A nanobody against a Bacteroidota FMN reductase-like protein

The starting design is a 126-residue nanobody (VHH) modelled on an NADPH-dependent FMN reductase-like domain-containing protein from Bacteroidota. Its CDR3 runs alongside a strand of the target, its CDR2 rests against a neighbouring helix, and its CDR1 reaches a loop. All structures and binding outcomes described here come from prediction, and none has been measured.

The target sequence is: MQKVEFIIGSPRKRGNTAILAETLNKQLDKERFTSNFTFLYDFEIKACTDCRGCKSGNLTCIVEDEMQELNKRIDAADILVFGTPIYWFTPTAKMKSVLDRLRPYYGGDKLANKKMVILLPAGVGEKDCDLTIEMFKRMARSLKLEFIGTVTSKAYDIGDAKKDKKAMAAITELANQINKIIL

The starting binder sequence is: QVQLQESGGGLVAAGGSLRLSCAASGNIDDFDFLGWYRQAPGKERELVASILLVDFTNYADSVKGRFTISRDNAKNTVYLAMASLKPEDTAVYYCAAGEFYGSVNLNNPDVTIDYWGQGTQVTVSS

In silico complex, binder last:
């Protein structure tokens, strides 16, 4: 079974980010994929402080907090799905703290050949997503992740993502792409 | 403190239908997990159907295609529509509401049940 890790940077477990993620997951081939959802706002994840402890020894982050559990899930995953609402044109602070803590993966091959997807609900819609999409694409290149695609959704109130027919169709196309991946 | 109260159980002939209701005294939108469990005499309580997170539904293999879980948030009620009932569906059916911390495997969720209903008996005769 191939592992899909949904990393959700929304403070809401049942909000628009979760709606996009569940919609994608429902369309994945259950005979090939097992899925886990991680909700970042439940975790204690300290900001990276540039201590550089990850540059020697095992080349892992030395900060002892719940990022260590997320690292295990990232290491085990074949597909990483980052879902985050857009706060001030970028990911939530909690998502950004996690992304900063991915530093130990830079310069190595631990994430090579893993696939990456992003899901971005935004109140104004895709106009506010361009900076975040570019940020994730650059991060994927630096970490040797294969960027597969993104879905944006115009979603302000809880539940709006369900009503966004363009986003729902885009998720179906993305699921079809994922279901064709041979690993 | 939330109380869950099941209704709609009873005696039904094989092949028949029932609809169970679970009325909550609190807001069912507050829970990550809503489920129906059943316990037949001499057996352990088993998950029958669930709604996880937004509307991700799961069913035990023994009931797929015959049972449907749903909810009405405005009425704070969870339902189990049961069709094509078989004698092996005879059990006490329990409504449950729960949560998880941090992460959850959608294929095999590990949730904490916060509240159980008192149960309603379903008996399917031959």
């Amino acid at each position: 079974m191939q592992k899909v890790e949904f990393i959700i940077g929304s403070p809401r477990k049942r909000g628009n980010t979760a709606i996009l993620a569940e919609t994608l997951n429902k369309q994945l081939d259950k005979e090939r994929f097992t899925s886990n959802f991680t909700f970042l706002y439940d975790f204690e994840i300290k900001a990276c402080t540039d201590c550089r402890g990850c540059k020697s020894g095992n080349l892992t982050c030395i900060v002892e907090d719940e990022m260590q559990e997320l690292n295990k899930r990232i290491d085990a995953a074949d597909i990483l799905v980052f879902g985050t609402p857009i706060y001030w044109f970028t990911p939530t602070a909690k998502m950004k703290s996690v992304l900063d803590r991915l530093r130990p993966y830079y310069g190595g091959d631990k994430l090579a050949n893993k696939k990456m997807v992003i899901l971005l609900p935004a109140g104004v819609g895709e106009k506010d997503c361009d900076l975040t999409i570019e940020m994730f694409k650059r991060m994927a290149r630096s970490l040797k992740l294969e960027f597969i695609g993104t879905v944006t959704s115009k979603a302000y109130d809880i539940g709006d993502a369900k009503k966004d027919k363009k986003a729902m169709a885009a998720i179906t196309e993305l699921a079809n792409q994922i279901n064709k991946i041979i690993l | 403190q939330v109380q869950l109260q099941e209704s709609g159980g009873g005696l039904v002939a094989a092949g028949g239908s029932l609809r169970l209701s679970c009325a909550a005294s609190g807001n069912i939108d507050d829970f990550d997990f809503l489920g129906w469990y059943r316990q037949a005499p001499g057996k352990e309580r088993e998950l029958v159907a669930s709604i996880l997170l937004v509307d991700f539904t799961n069913y035990a293999d023994s009931v797929k295609g015959r049972f449907t879980i749903s909810r009405d948030n405005a009425k704070n009620t969870v339902y189990l529509a049961m069709a094509s009932l078989k004698p092996e569906d005879t059990a006490v059916y329990y409504c449950a509401a729960g949560e998880f911390y941090g992460s959850v495997n959608l294929n095999n969720p590990d949730v904490t049940i916060d509240y159980w209903g008192q149960g309603t008996q379903v008996t399917v005769s031959s």

Residues are numbered sequentially along each chain, without an antibody numbering scheme. In CDR3, G102, V104 and L106 pair backbone to backbone with target F39, F37 and S35. In CDR2, L53 lies against target F37 and F39, the backbone of residues 54 to 56 hydrogen-bonds to target E22, and D55 forms salt bridges with target K26 and K162. CDR1 meets the basic target pair K13 and R14. Each candidate is made from, and compared with, the current lead, which is initially this design.

The first candidate, L53H, is predicted to bind far more weakly than the starting design. Leucine rests on the rings of target F37 and F39, whereas the histidine variant cannot be placed reliably on the target. A rigid, polar ring is probably a poor match for this hydrophobic patch, and the lead is unchanged.

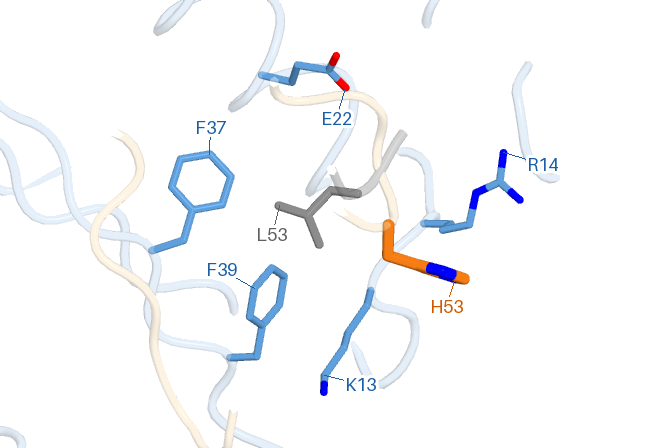
Binder mutation L53H near target K13, R14, E22, F37 and F39, with the old side chain in gray, the new one in orange and target residues in blue. Throughout, dashed lines are the polar contacts of just the one model drawn; only those that persist from model to model count as bonds in the text.

F100V in CDR3 is expected to raise affinity for the target. Valine keeps the backbone hydrogen bond to target K13 and the packing against K13 and F39, while binder D32 loses its salt bridge to K13. These contacts do not explain the gain, although a compact, β-branched residue may suit the local backbone better. This candidate becomes the current lead.

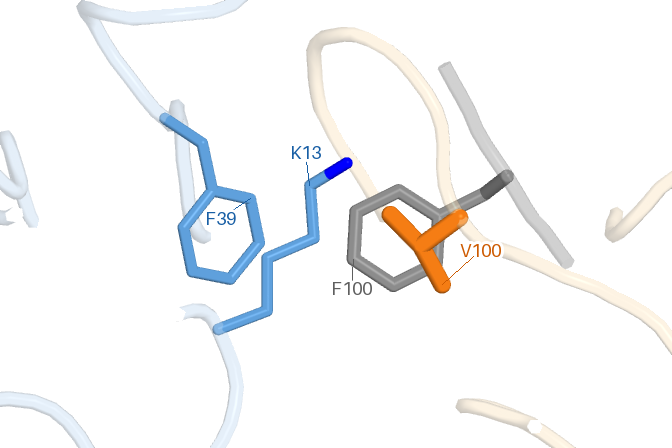
Binder mutation F100V beside target K13 and F39.

The N58Y/L106A candidate shows reduced binding in the prediction and is set aside. Position 58 has no consistent contact with the target as either residue. Alanine at 106 still pairs with target S35 and touches S35 and F37, but no longer reaches N25. Burying less hydrophobic surface is a plausible cost, though the two mutations are not tested separately.

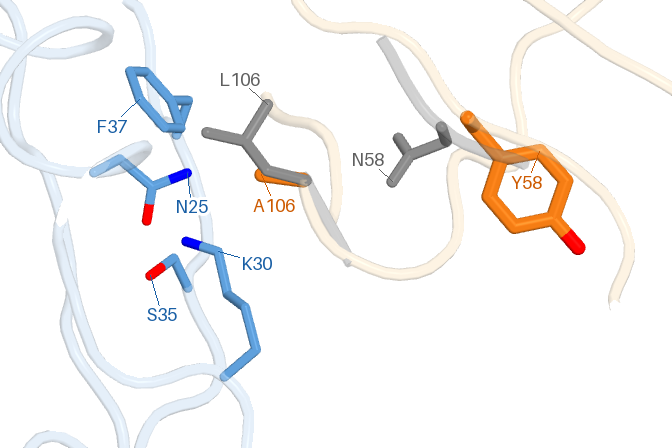
Binder mutations N58Y/L106A with target N25, K30, S35 and F37.

V104H renders the modelled binder far less potent at binding the target. V104 sits in the middle of the paired stretch of CDR3, bonded through its backbone to target F37, and with histidine there no dependable binding mode emerges. Valine favors extended strands, so a larger polar ring may disturb either the pairing or the packing around it. The lead keeps V104.

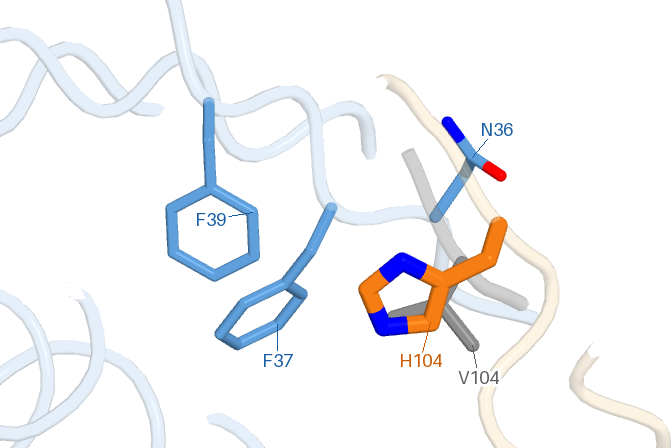
Binder mutation V104H alongside target N36, F37 and F39.

It would seem that F31P/D55N leaves predicted affinity lower. Position 31 in CDR1 only grazes target R14 before and after. Asparagine at 55 removes a negative charge near target E22 and makes backbone hydrogen bonds to E22 and K26, but gives up the salt bridges to K26 and K162. Elsewhere, binder D30 takes over from D29 at target R14, adding a salt bridge, and binder N107 loses its hydrogen bond to target T34. The lost lysine pairings may outweigh these gains, though the proline could also contribute. Neither mutation is kept.

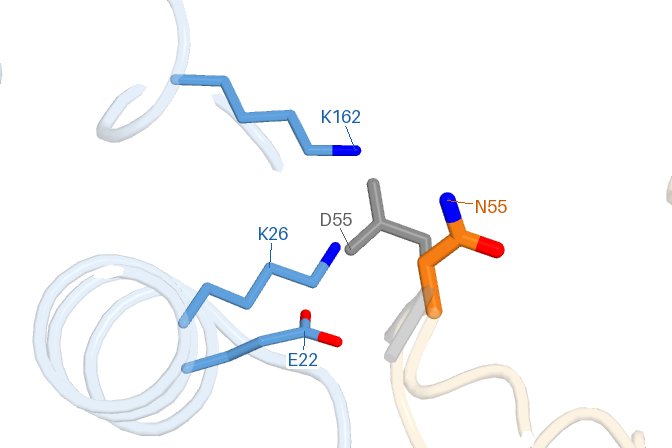
Binder mutation D55N among target E22, K26 and K162.

Set against the current lead, Y101R/L106M is predicted to bind more tightly. Y101 lies against target D42 and hydrogen-bonds to its backbone, whereas arginine only brushes it. Methionine at 106 preserves the contacts with target S35 and F37 but not N25. Binder F56 gains packing against target E22, and N107 loses its hydrogen bond to target T34. The contacts offer no clear reason for the improvement, and neither mutation can be credited alone. They do suggest that position 106 need not reach N25. Both mutations join F100V in the lead.

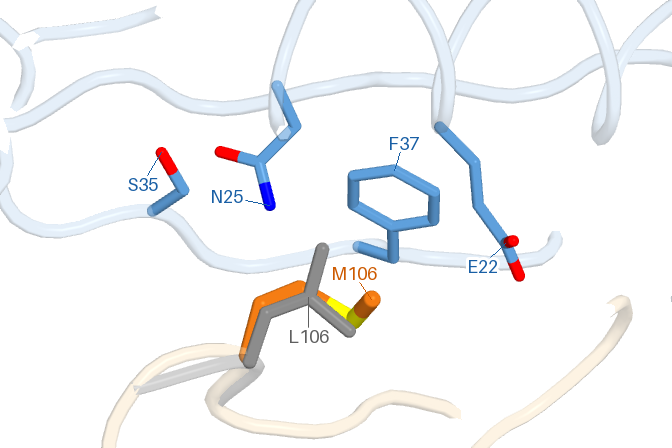
Binder mutation L106M with target E22, N25, S35 and F37.

L53G/V54T in CDR2 is expected to lower affinity, and is not carried forward. Glycine abandons the packing against target F37 and F39. Threonine adds a hydrogen bond to target E22 but loses valine's packing against R14, A18, I19 and E22, while binder D55 and F56 lose their backbone bonds to E22 and F56 its packing there. The new polar contact apparently cannot repay what the pair removes.

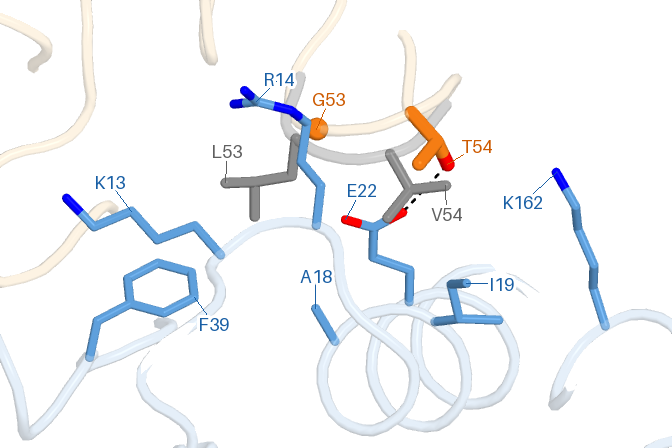
Binder mutations L53G/V54T with target R14, A18, I19, E22 and F39.

The L53W/M106S candidate shows greatly reduced binding in the model and is discarded. In the lead, both positions touch target F37, with L53 also on F39 and M106 on S35, but the variant has no reliable placement. Tryptophan may be too large for its site, or serine too small and polar for its own, and the two effects cannot be separated.

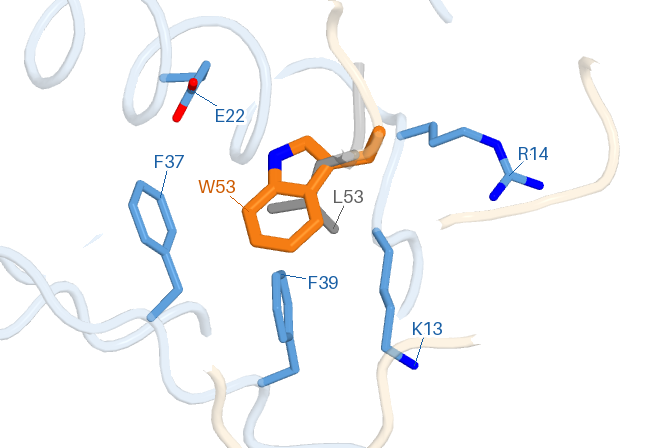
Binder mutation L53W near target K13, R14, E22, F37 and F39.

G102V is predicted to render the binder less potent at binding the target. Valine retains glycine's backbone bonds to target F39 and D42 and even adds packing against F43, so no lost contact accounts for the decline. The loop may need a backbone geometry that glycine adopts more easily, and G102 stays.

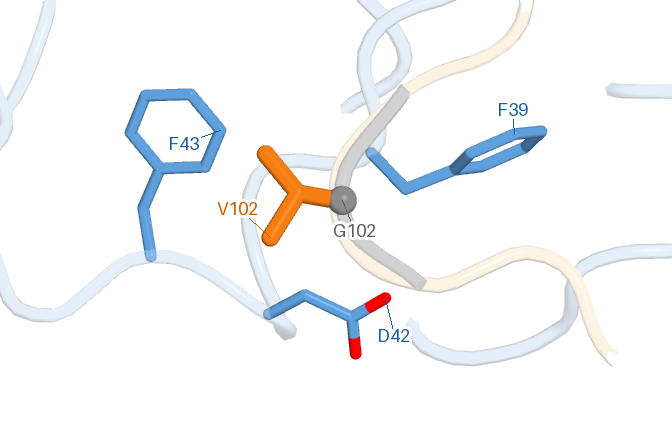
Binder mutation G102V beside target F39, D42 and F43.

It would seem that V100I leaves computed affinity about where it was. Both residues bond through the backbone to target K13 and rest against F39. Binder L53 gains contact with target K13, while V54 loses contact with target A18. The extra methylene appears tolerated without being useful, so the lead retains valine.

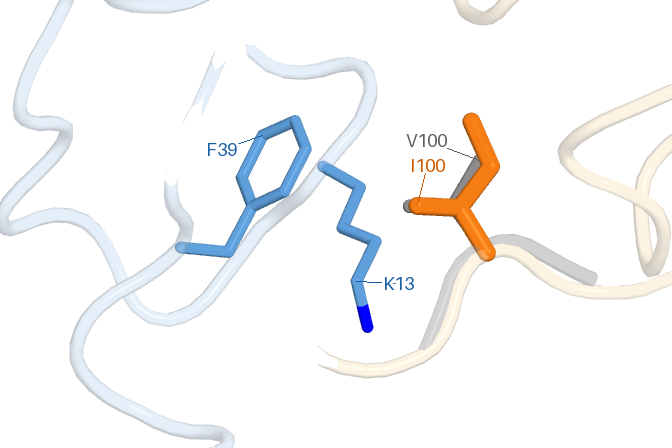
Binder mutation V100I beside target K13 and F39.

Compared with the current lead, the F56T candidate is predicted to bind more tightly. Phenylalanine lies across target E22, N25 and K26, a polar face of the helix. Threonine gives up that packing, keeps the backbone bond to E22 and adds a side-chain hydrogen bond to it, while binder M106 gains contact with target N36. A small hydroxyl donor probably suits this surface better than an aromatic ring. F56T is carried into the lead.

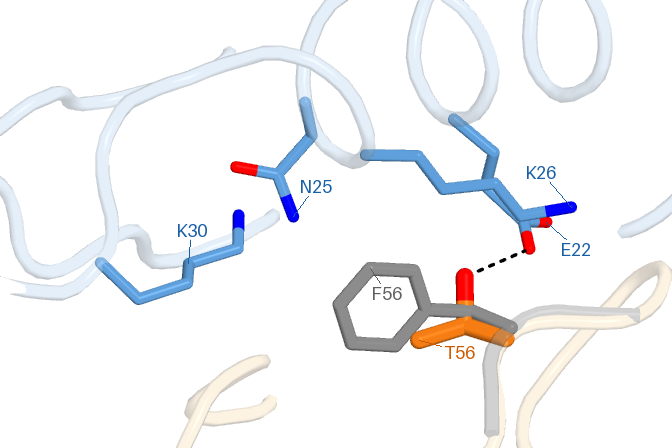
Binder mutation F56T with target E22, N25, K26 and K30.

R101P in CDR3 is expected to lower affinity for the target. Arginine only skims target K13 and D42, and proline is similarly peripheral, so the effect is probably indirect. Binder V100 loses its packing against target F39, as do D32 against K13 and V54 against A18, although L53 gains contact with target E22 and S103 a hydrogen bond to target N36. Proline's constrained backbone may shift how the binder sits. R101 is retained.

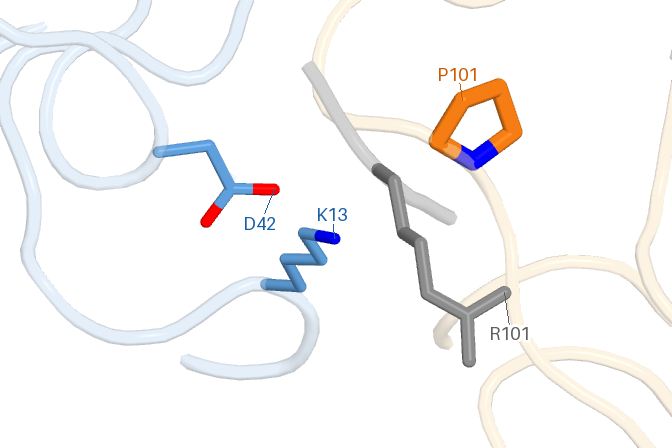
Binder mutation R101P near target K13 and D42.

The D30G candidate shows essentially unchanged binding in the prediction. This CDR1 position makes only glancing contact with target R14 as either aspartate or glycine, which suggests that its charge contributes little in this design. The lead stays as it is.

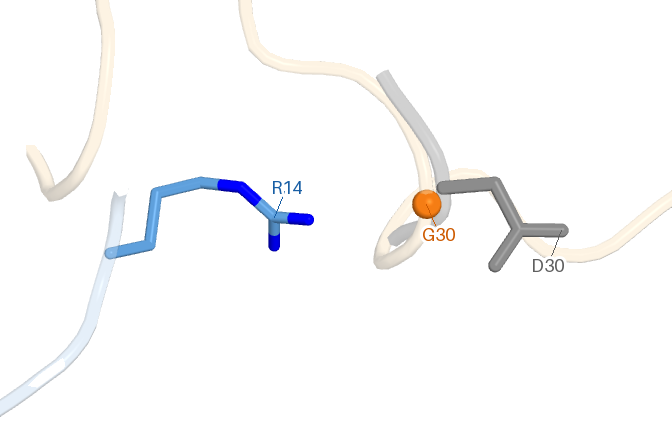
Binder mutation D30G near target R14.

D29G/N105G renders the modelled binder far less potent at binding the target. In the lead, D29 hydrogen-bonds to target R14 and N105 to target N36, both through backbone atoms that glycine also has, yet the variant finds no trustworthy pose. Added flexibility in one or both loops is a possible cause. Both mutations are dropped.

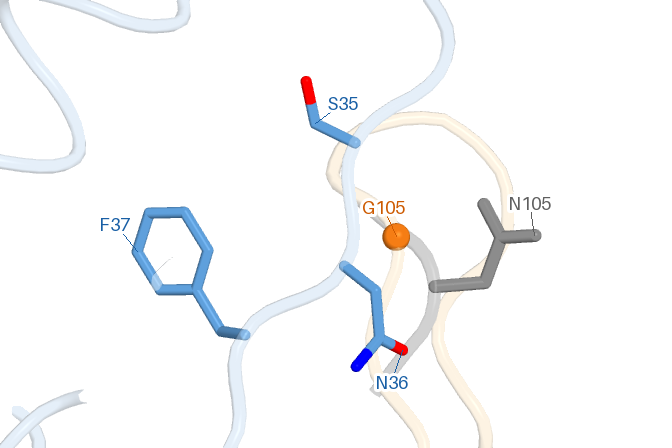
Binder mutation N105G, with the variant laid onto the earlier design's pose, beside target S35, N36 and F37.

It would seem that V100F, which restores the starting residue, leaves predicted affinity lower. Phenylalanine keeps the backbone bond to target K13 and packs against K13 as well as F39. Binder R101 gains packing against target D42 and S103 a hydrogen bond to target T38, while V54 loses target A18. The added contacts do not explain the outcome, but it agrees with the earlier preference for valine, which remains in place.

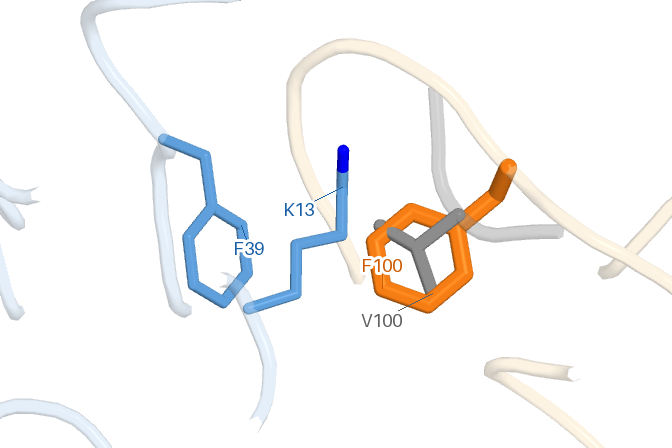
Binder mutation V100F beside target K13 and F39.

Relative to the current lead, G102P is predicted to bind far more weakly. The pairing with target F39 survives, but the backbone bond to D42 gives way to packing against D42 and F43, consistent with proline lacking an amide hydrogen. Binder S103 gains contacts with target N36, T38 and F43, whereas V100 loses its hold on target K13 and F39 and D32 its packing against K13. As with valine, restricting this backbone seems costly, and glycine is kept.

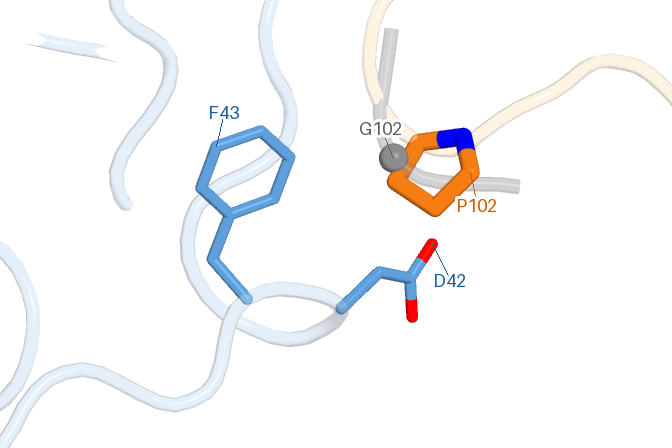
Binder mutation G102P beside target D42 and F43.

T56D in CDR2 is expected to lower affinity and is not adopted. Aspartate keeps the backbone bond to target E22 and lies against E22 and K26, but replaces threonine's side-chain hydrogen bond with a negative charge beside the glutamate. Binder M106 also loses contact with target N36. Losing the donor and adding repulsion is the likely explanation.

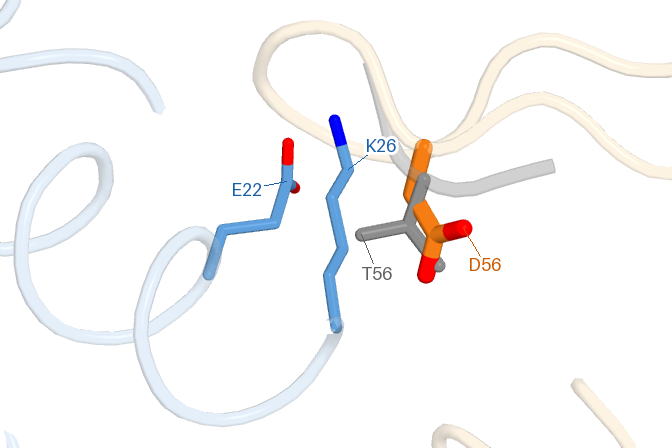
Binder mutation T56D with target E22 and K26.

The best design overall carries F56T/F100V/Y101R/L106M. It is predicted to bind far better than the starting design, and its interface is modelled with confidence.

Its sequence is: QVQLQESGGGLVAAGGSLRLSCAASGNIDDFDFLGWYRQAPGKERELVASILLVDTTNYADSVKGRFTISRDNAKNTVYLAMASLKPEDTAVYYCAAGEVRGSVNMNNPDVTIDYWGQGTQVTVSS

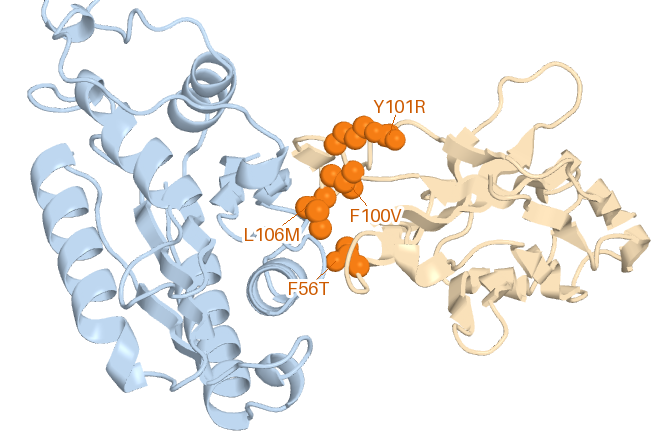
The whole final complex, with the target in pale blue, the binder in pale orange and the side chains that differ from the start as orange spheres.

For this target, the predictions favor a binder whose CDR3 pairs with the strand from S35 to F39 through the backbones of positions 102, 104 and 106. Among the residues tried, they prefer glycine at 102, valine at 104, and valine or isoleucine over phenylalanine at 100. Methionine at 106 and arginine at 101 are supported only as a pair. In CDR2, they favor leucine at 53 against target F37 and F39, and a small hydrogen-bond donor such as threonine at 56 facing target E22. Paired mutations suggest, less directly, keeping a hydrophobic valine at 54 against the helix, an acid at 55 for target K26 and K162, and a long hydrophobic side chain at 106.

The predictions disfavor histidine at binder positions 53 and 104, proline at 101 or 102, valine at 102, an acid at 56, and glycine at 29 and 105 together. Additional contacts alone do not assure better predicted binding: the favored designs preserve the backbone pairing along the target strand, cover its aromatic patch with aliphatic side chains, and meet its helix with complementary polar groups.